Side chains at the interface of a minibinder for beta-catenin-like protein 1

The target was beta-catenin-like protein 1 from Lepidosauria, the reptile group that includes lizards and snakes, and the sequence used may represent a single domain of it. The binding site was a mostly helical surface, with an acidic patch beside a long stretch of aliphatic and aromatic side chains.

Target sequence: MELYFKYLDGMQAAEKKIEGEKHDMVRRGEIIDDDTEDEFYLRRLDAGLFVLQLNCYIMAEICNASIPQVRQRVHQILNMRGSSLKIVRHIIKEYAENIGDGKNQEFRESEQKRILDLLENF

The binder was a 65-residue miniprotein with three helices.

Starting sequence: SPLASLSSAERRAYLRRLFAGPLPPILAPIIEDHRADLADEEVSLSEVIERIAYAARDRLEEQLA

A model of the two together, with the target as the first chain:
């Protein structure tokens, strides 16, 4: 869980820098289009969001794996460190929204449904 | 780390390719390999989750090599 907290901090720092850059672009009259938003998302991934999403998804998966007491232990660790299930749920939802459809639409929709099912038992 | 030698543009292209693929097929066998440790109250859950995360990242990097 130290990876979760480390990379949450790194991703949040990247968000602050990106917000500053977006503000400067708007002030210069530049357009923030979808390609620019994609580049910002990829910068967040590089800054820590990728490892963060991976940790959150692992937490949801192990909570659904029929392992005794693991769900209670994950929840306890998050609460003890001042984090919450809401933060983890938001991170997993963003992963689901950004799943590439490079293979096909059916894969993307199937994976998004699976993630919603995981969150029901998280 | 393969990412340490890449430019920012190359790292972003690499990450874009990683997120084109699904995490679940990679995670399932790794989680099964750690099931005993996950169930063991004497083993640090935080450390087991970290080991799973590193193993998953290594597997994703192998698929893109």

Every structure and outcome described here was predicted by computer, and none was tested in the laboratory. At each step, one or more mutations were made in the best binder so far, called the reference, and the variant was ranked against it.

1. The mutation p.Ser8Arg made no appreciable predicted difference. Ser8, in the binder's first helix, had no stable contact with the target, whereas arginine reached target Glu39 and formed a salt bridge. The charges were complementary, but an exposed ion pair competes with water and often adds little. The starting design remained the reference.

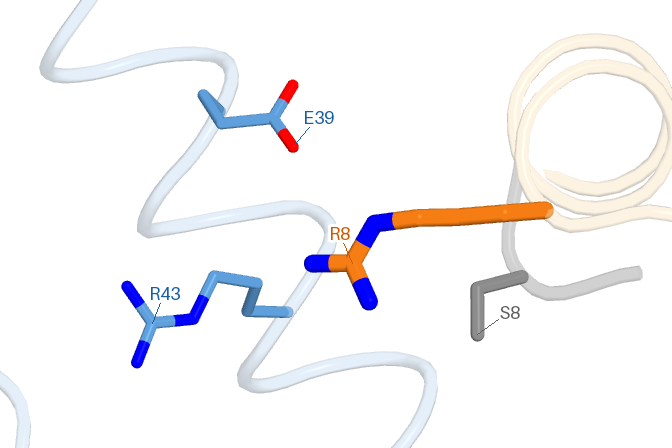
Close-up of p.Ser8Arg, with the old side chain in gray, the new one in orange, and target Glu39 and Arg43 in blue. Here and below, any dashes link polar atoms that lie close in one sampled model; the text goes by what most predictions agree on, which may be fewer bonds.

2. With p.Ala39Phe came a large predicted loss. Ala39, in the binder's second helix, had only grazed target Ile67, and the phenylalanine variant could not be placed reliably on the target. The ring may have been too bulky for this position, although there were no trustworthy new contacts to confirm that. Alanine stayed.

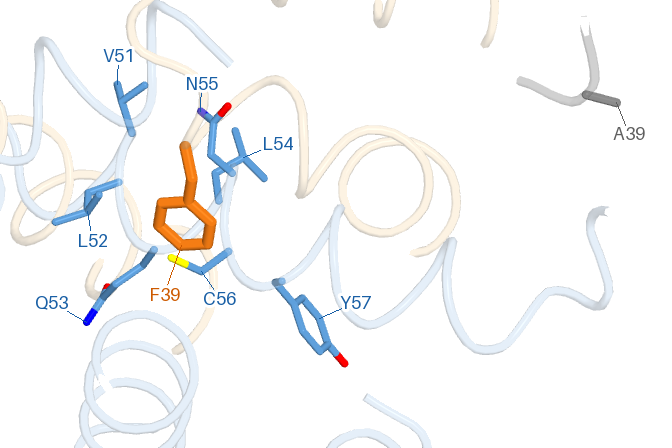
The p.Ala39Phe variant laid onto the earlier design's pose, with target residues Val51 through Tyr57.

3. The mutation p.Pro22Ile produced a predicted gain. Pro22, in the loop after the binder's first helix, had rested against target Phe107, while isoleucine found no consistent partner. Nearby, the backbone of binder Phe19 gained a hydrogen bond to target Tyr95, and binder Phe19, Leu23 and Pro24 each lost some packing. Since proline restricts the backbone, the benefit may have come from letting the loop settle differently. This variant became the reference.

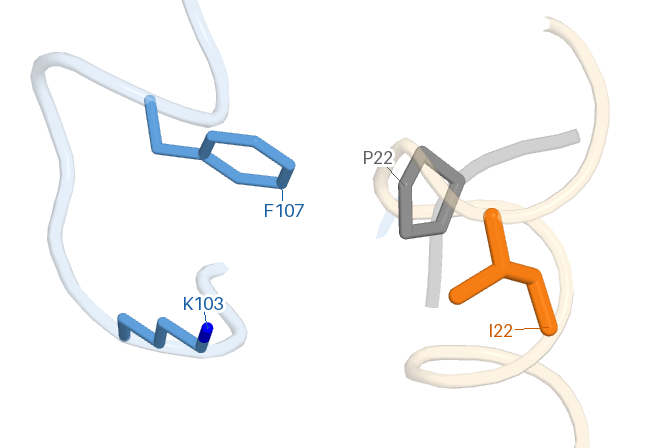
The site of p.Pro22Ile, shown with target Lys103 and Phe107.

4. Together, p.Ser8Arg, p.Leu15Tyr, p.Phe19Tyr and p.Gly21Ile gave a predicted gain. In the binder's first helix, Arg8 formed salt bridges with target Asp38 and Glu39. Tyr15 kept leucine's packing against target Leu45 and Phe50, adding contact with Leu42 and a hydrogen bond to Asp46. Tyr19 retained contact with target Gln53 and Tyr95, extended to Leu54 and Tyr57, and hydrogen-bonded to the backbone of Phe50 and Leu54. In the binder's loop, Ile21 lay against target Phe107, which glycine had only brushed. Tyrosine can suit such a mixed surface by offering both a ring and a hydroxyl, but no single mutation could be credited. All four were carried forward.

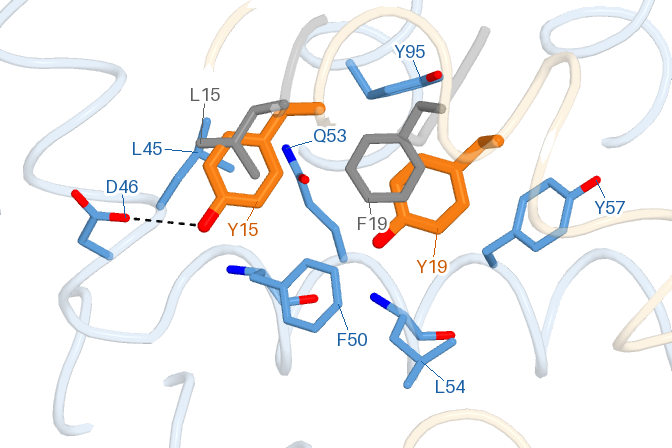
The mutations p.Phe19Tyr and p.Leu15Tyr among target Leu45, Asp46, Phe50, Gln53, Leu54, Tyr57 and Tyr95.

5. Reversing a charge with p.Arg11Glu left the prediction about level. Arg11, in the binder's first helix, had formed a salt bridge with target Asp46. Glutamate instead leaned on target Leu42 and put a negative charge near Asp46. Like charges repel, so the tolerance suggested that this pairing mattered little, perhaps because water screened it. The reference kept Arg11.

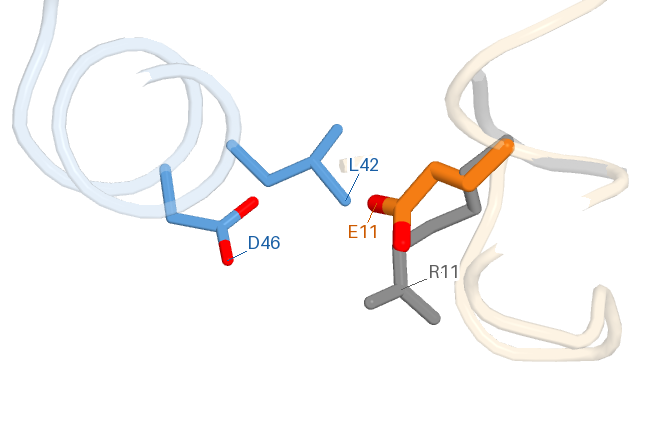
A view of p.Arg11Glu beside target Leu42 and Asp46.

6. The combination of p.Arg8Gln, p.Arg16Gln, p.Leu45Tyr and p.Glu50Lys brought a large predicted loss. In the reference, both arginines had paired with the target's acidic patch. On the binder's third helix, Leu45 had nestled among target Val70, Arg73, Val74 and Ile77, and Glu50 had hydrogen-bonded to the backbone of target Glu2. The variant had no dependable bound arrangement and was dropped. Crowding by the larger tyrosine was one plausible cause, but the four effects could not be separated.

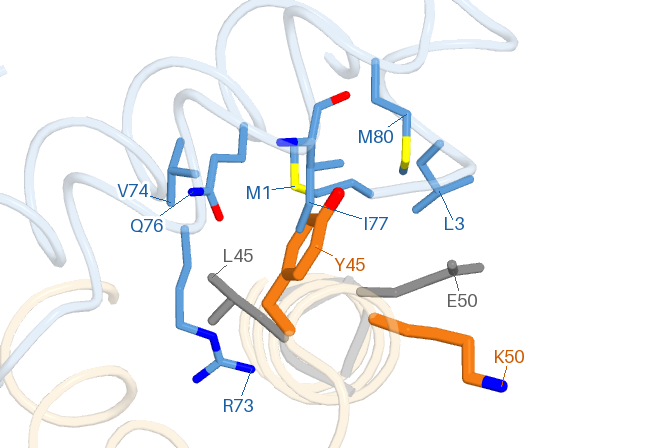
The mutations p.Leu45Tyr and p.Glu50Lys, with the variant laid onto the earlier design's pose near target Met1, Leu3, Arg73, Val74 and Ile77.

7. A step combining p.Arg12His, p.Arg16Glu, p.Ala20His and p.Arg57Trp was predicted to be neutral. In the binder's first helix, positions 12 and 16 gave up their salt bridges to target Asp38. His12 hydrogen-bonded to that aspartate instead, Glu16 to the backbone of target Gly100, and His20 to target Glu111. On the third helix, Trp57 added target Phe50 to the Leu54 contact that arginine had made. New and lost interactions may have offset one another, and none of these mutations was kept.

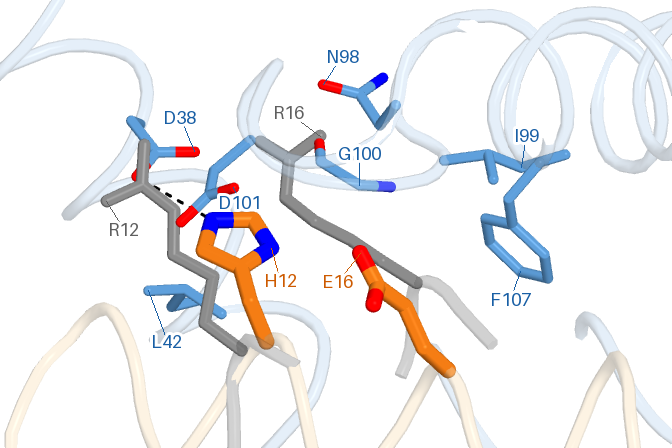
The mutations p.Arg16Glu and p.Arg12His with target Asp38, Leu42, Asn98, Gly100, Asp101 and Phe107.

8. The mutation p.Arg35Val led to a predicted loss. From the binder's second helix, Arg35 had reached a target loop, hydrogen-bonding to the backbone of Ala65 and lying against Ile67. Valine maintained neither contact. Its short side chain cannot donate a hydrogen bond, and its branching is less favorable in a helix, so either property could have contributed. Arginine was retained.

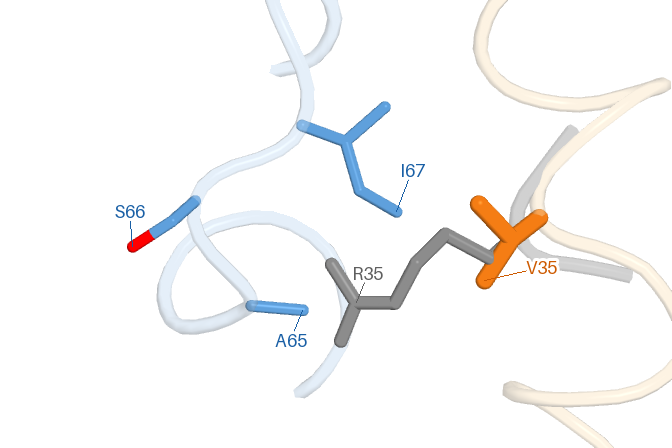
Close-up of p.Arg35Val with target Ala65, Ser66 and Ile67.

9. After p.Arg8Ala, the prediction was essentially unchanged. Binder Arg8 had formed salt bridges with target Asp38 and Glu39, while alanine merely skimmed target Leu42. This agreed with step 1: neither adding nor removing the arginine mattered much, suggesting that its salt bridges were dispensable. The reference stayed as it was.

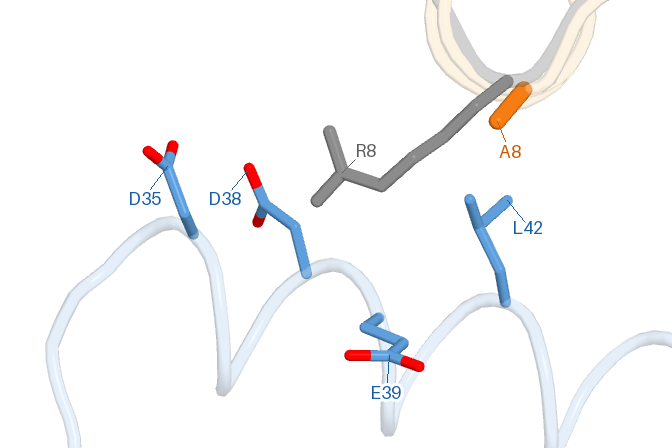
The site of p.Arg8Ala alongside target Asp35, Asp38, Glu39 and Leu42.

10. Introducing p.Arg12Tyr yielded neither a predicted gain nor a loss. The salt bridge from binder Arg12 to target Asp38 became a hydrogen bond, and the ring settled against target Tyr41 and Leu42. Backbone hydrogen bonds from binder Tyr19 and Ala20 were lost. The extra packing may have compensated, or position 12 may simply have been permissive. Arg12 remained.

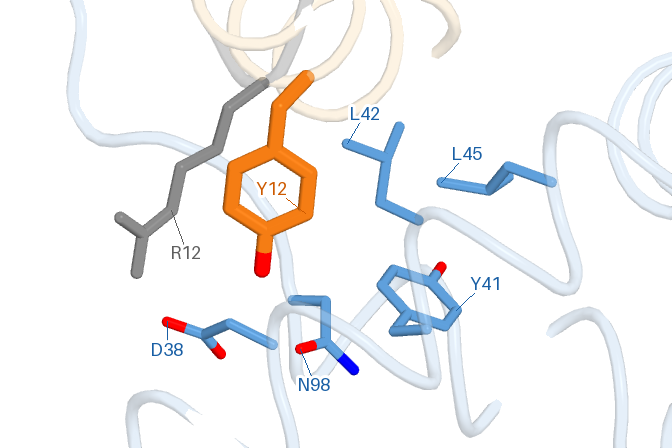
A view of p.Arg12Tyr with target Asp38, Tyr41, Leu42, Leu45 and Asn98.

11. The p.Ala20Gln variant was predicted to be on a par with the reference. Ala20, at the end of the binder's first helix, had touched target Glu111 and made a backbone hydrogen bond to target Tyr95. Glutamine kept the first contact and lost the second. Its amide found no hydrogen-bonding partner on the target, which may explain why the longer side chain offered no advantage. It was not adopted.

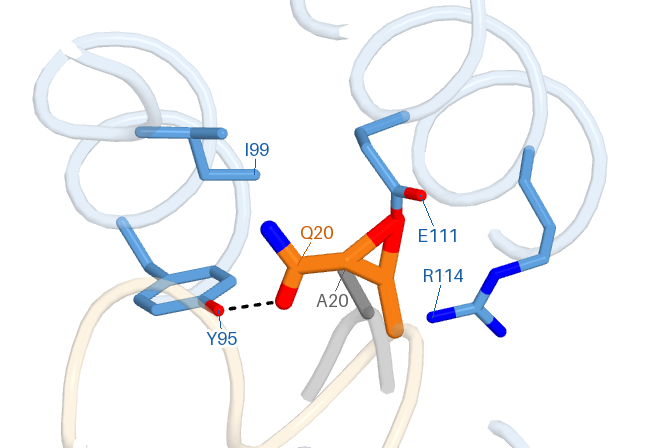
The mutation p.Ala20Gln near target Tyr95, Ile99, Glu111 and Arg114.

12. Exchanging one basic residue for another, p.Arg11Lys had little predicted effect. Lysine preserved the salt bridge that binder Arg11 had made with target Asp46. Because glutamate had also been tolerated here in step 5, keeping the positive charge was probably not what decided the result. The reference again kept arginine.

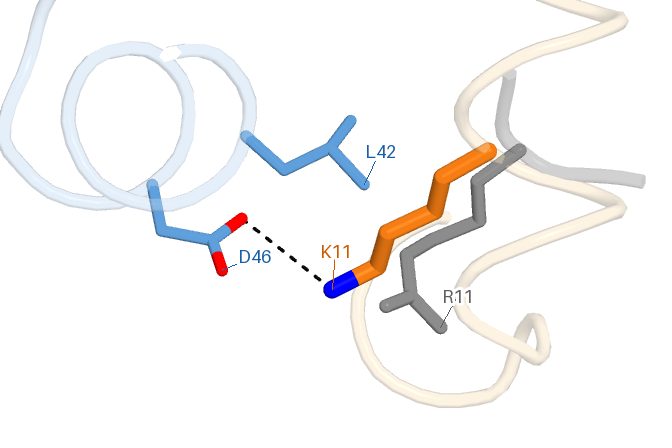
Close-up of p.Arg11Lys with target Leu42 and Asp46.

13. With p.Tyr15Phe, the prediction held steady. Removing the hydroxyl from binder Tyr15 eliminated its hydrogen bond to target Asp46, and contact with Leu42 also disappeared. The ring still sat against target Leu45 and Phe50, and the residue's backbone gained a hydrogen bond to target Tyr95. The hydroxyl therefore seemed unnecessary in this reference, which went forward unchanged.

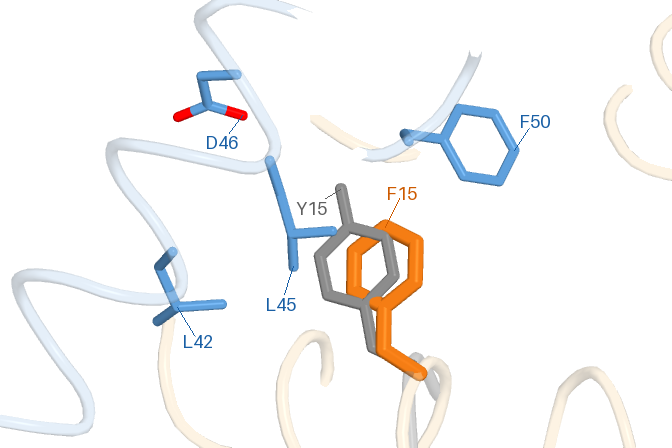
The site of p.Tyr15Phe among target Leu42, Leu45, Asp46 and Phe50.

14. The mutation p.Ile49Trp caused a large predicted loss. Ile49, on the binder's third helix, had fitted against target Met1 and Ile62. Tryptophan kept Met1, reached target Tyr4 and Met59, and hydrogen-bonded to Asn55, but it lost Ile62. Binder Ser46 also lost its hydrogen bond to the backbone of target Met1. The bulky indole probably disturbed a close fit, a reminder that touching more residues need not improve an interface. Isoleucine stayed.

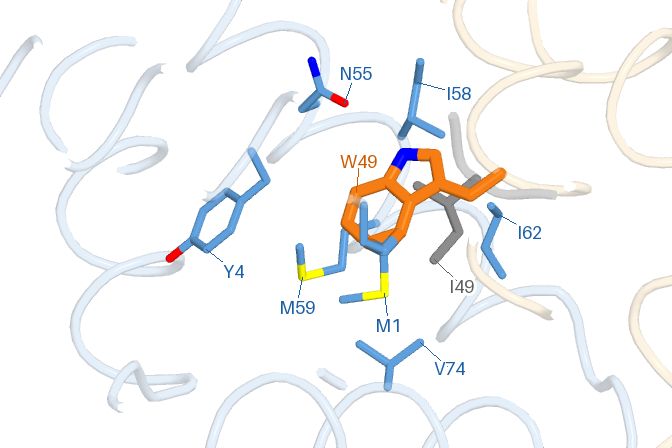
A view of p.Ile49Trp with target Met1, Tyr4, Asn55, Met59 and Ile62.

15. Substituting an aliphatic side chain through p.Tyr15Ile was neutral in the prediction. Isoleucine lacked tyrosine's hydrogen bond to target Asp46, but it still met target Leu45 and Phe50 and also touched Tyr41 and Tyr95. Taken with step 13, this suggested that hydrophobic packing at binder position 15 could be supplied with or without a ring. Tyr15 remained in the reference.

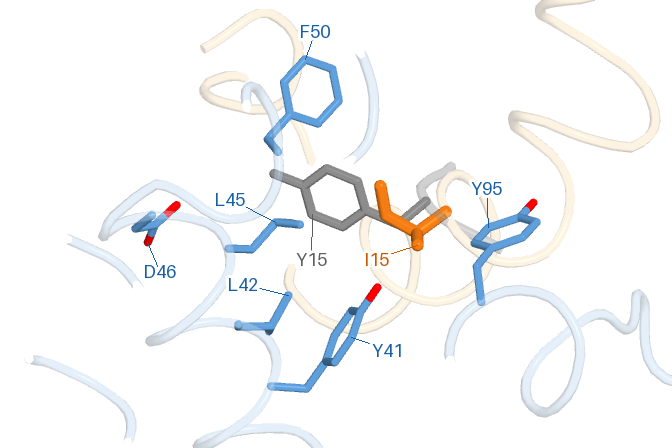
The mutation p.Tyr15Ile with target Tyr41, Leu42, Leu45, Asp46, Phe50 and Tyr95.

16. The mutation p.Pro24Ser resulted in a large predicted gain. At the start of the binder's second helix, proline had made only glancing contact with target Tyr57 and Arg114. Serine touched these just as lightly, along with Glu61 and Glu111, so its own contacts did not explain the result. The clearer changes lay in the first helix. Binder Arg12 switched its salt bridge from target Asp38 to Glu39, and Tyr15 left target Phe50 while gaining a hydrogen bond to the backbone of target Leu45. Binder Tyr19 now hydrogen-bonded to target Gln53 and, backbone to backbone, to Gly100. Removing a rigid proline may have allowed that helix to seat differently. This variant became the reference.

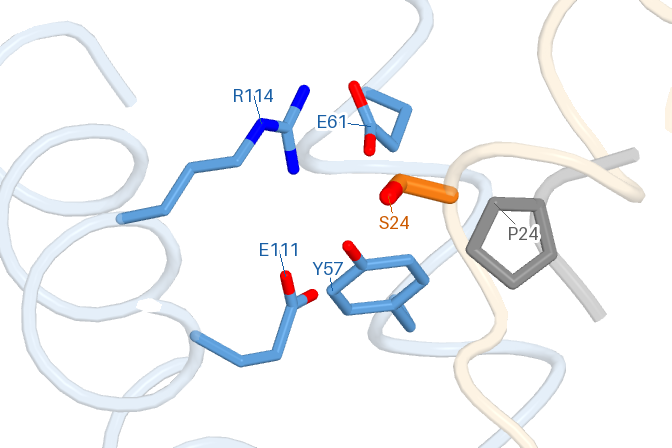
Close-up of p.Pro24Ser with target Tyr57, Glu61, Glu111 and Arg114.

17. Combining p.Tyr15Leu, p.Tyr19Phe, p.Ser24Pro and p.Ser46Asn gave a large predicted loss. Binder Leu15 lacked tyrosine's hydrogen bonds to target Leu45 and Asp46, and Phe19 lost those to target Gln53 and Gly100. Pro24, like serine, scarcely met the target. On the binder's third helix, Asn46 touched target Ile77 and gave up serine's backbone pairing with Met1. Restoring proline undid the mutation of step 16 and could account for much of the loss, though its share was not isolated here. The variant was set aside.

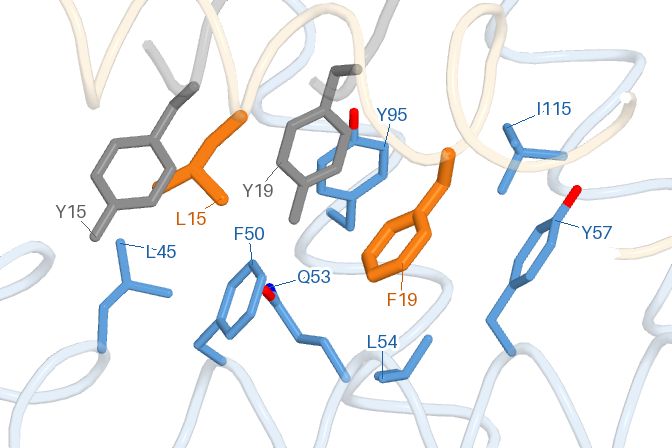
The mutations p.Tyr19Phe and p.Tyr15Leu, with the old binder laid onto the new pose beside target Leu45, Phe50, Gln53, Tyr57 and Tyr95.

18. For p.Leu18Phe, the outcome was a large predicted loss. Leu18, in the binder's first helix, had rested on target Phe50, and phenylalanine contacted both Phe50 and Tyr95. Binder Tyr14 and Tyr15 also gathered onto Phe50, while Arg12 and Tyr15 lost hydrogen bonds to the target backbone at Asp38 and Leu45, respectively. The larger ring may have pushed the helix out of its preferred seating. Leucine was kept.

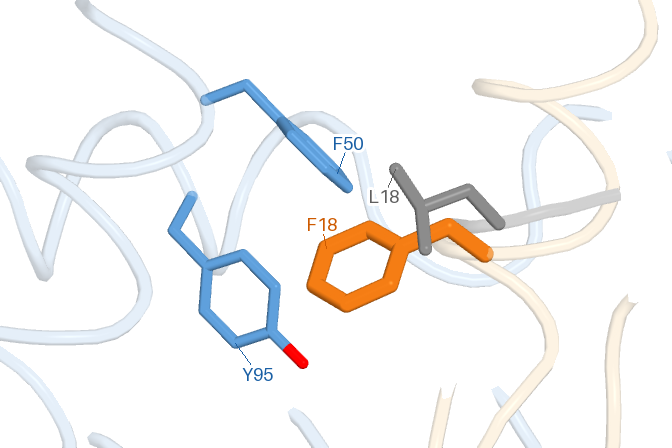
The site of p.Leu18Phe beside target Phe50 and Tyr95.

The best design overall was the variant from step 16, a large predicted gain over the start. It carried p.Ser8Arg, p.Leu15Tyr, p.Phe19Tyr, p.Gly21Ile, p.Pro22Ile and p.Pro24Ser.

Final sequence: SPLASLSRAERRAYYRRLYAIILSPILAPIIEDHRADLADEEVSLSEVIERIAYAARDRLEEQLA

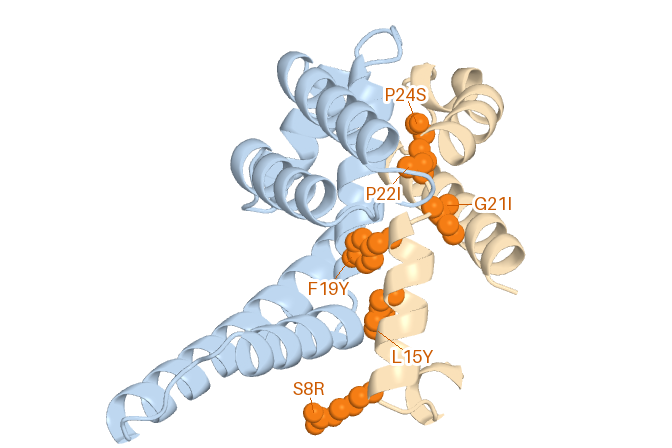
The whole final complex, with the target in pale blue, the binder in pale orange, and side chains that differ from the start as orange spheres.

For this target, the predictions favored a broad hydrophobic face with side chains of well-matched size. On the binder's first helix, that meant leucine at position 18 against target Phe50, and a hydrophobic residue at 15, where tyrosine, phenylalanine and isoleucine fared alike. Binder Tyr19 combined packing with a hydrogen bond to target Gln53, although it was never tested alone. On the other helices, binder Leu27, Ile31, Leu38, Ile49 and Ile52 covered target Tyr57, Ile58 and Ile62, while binder Leu45 met the patch around target Val74. Most of those roles were inferred from the modelled contacts.

The predictions also favored isoleucine at binder position 22 and serine at 24 over proline, and arginine over valine at 35, where a long hydrogen-bond donor could reach the target backbone. Binder positions 8, 11 and 12, facing the acidic patch, could each give up a salt bridge with little effect. The features to avoid, by these predictions, were prolines at the junction of the first two helices and bulky aromatic replacements for binder Leu18, Ala39 or Ile49.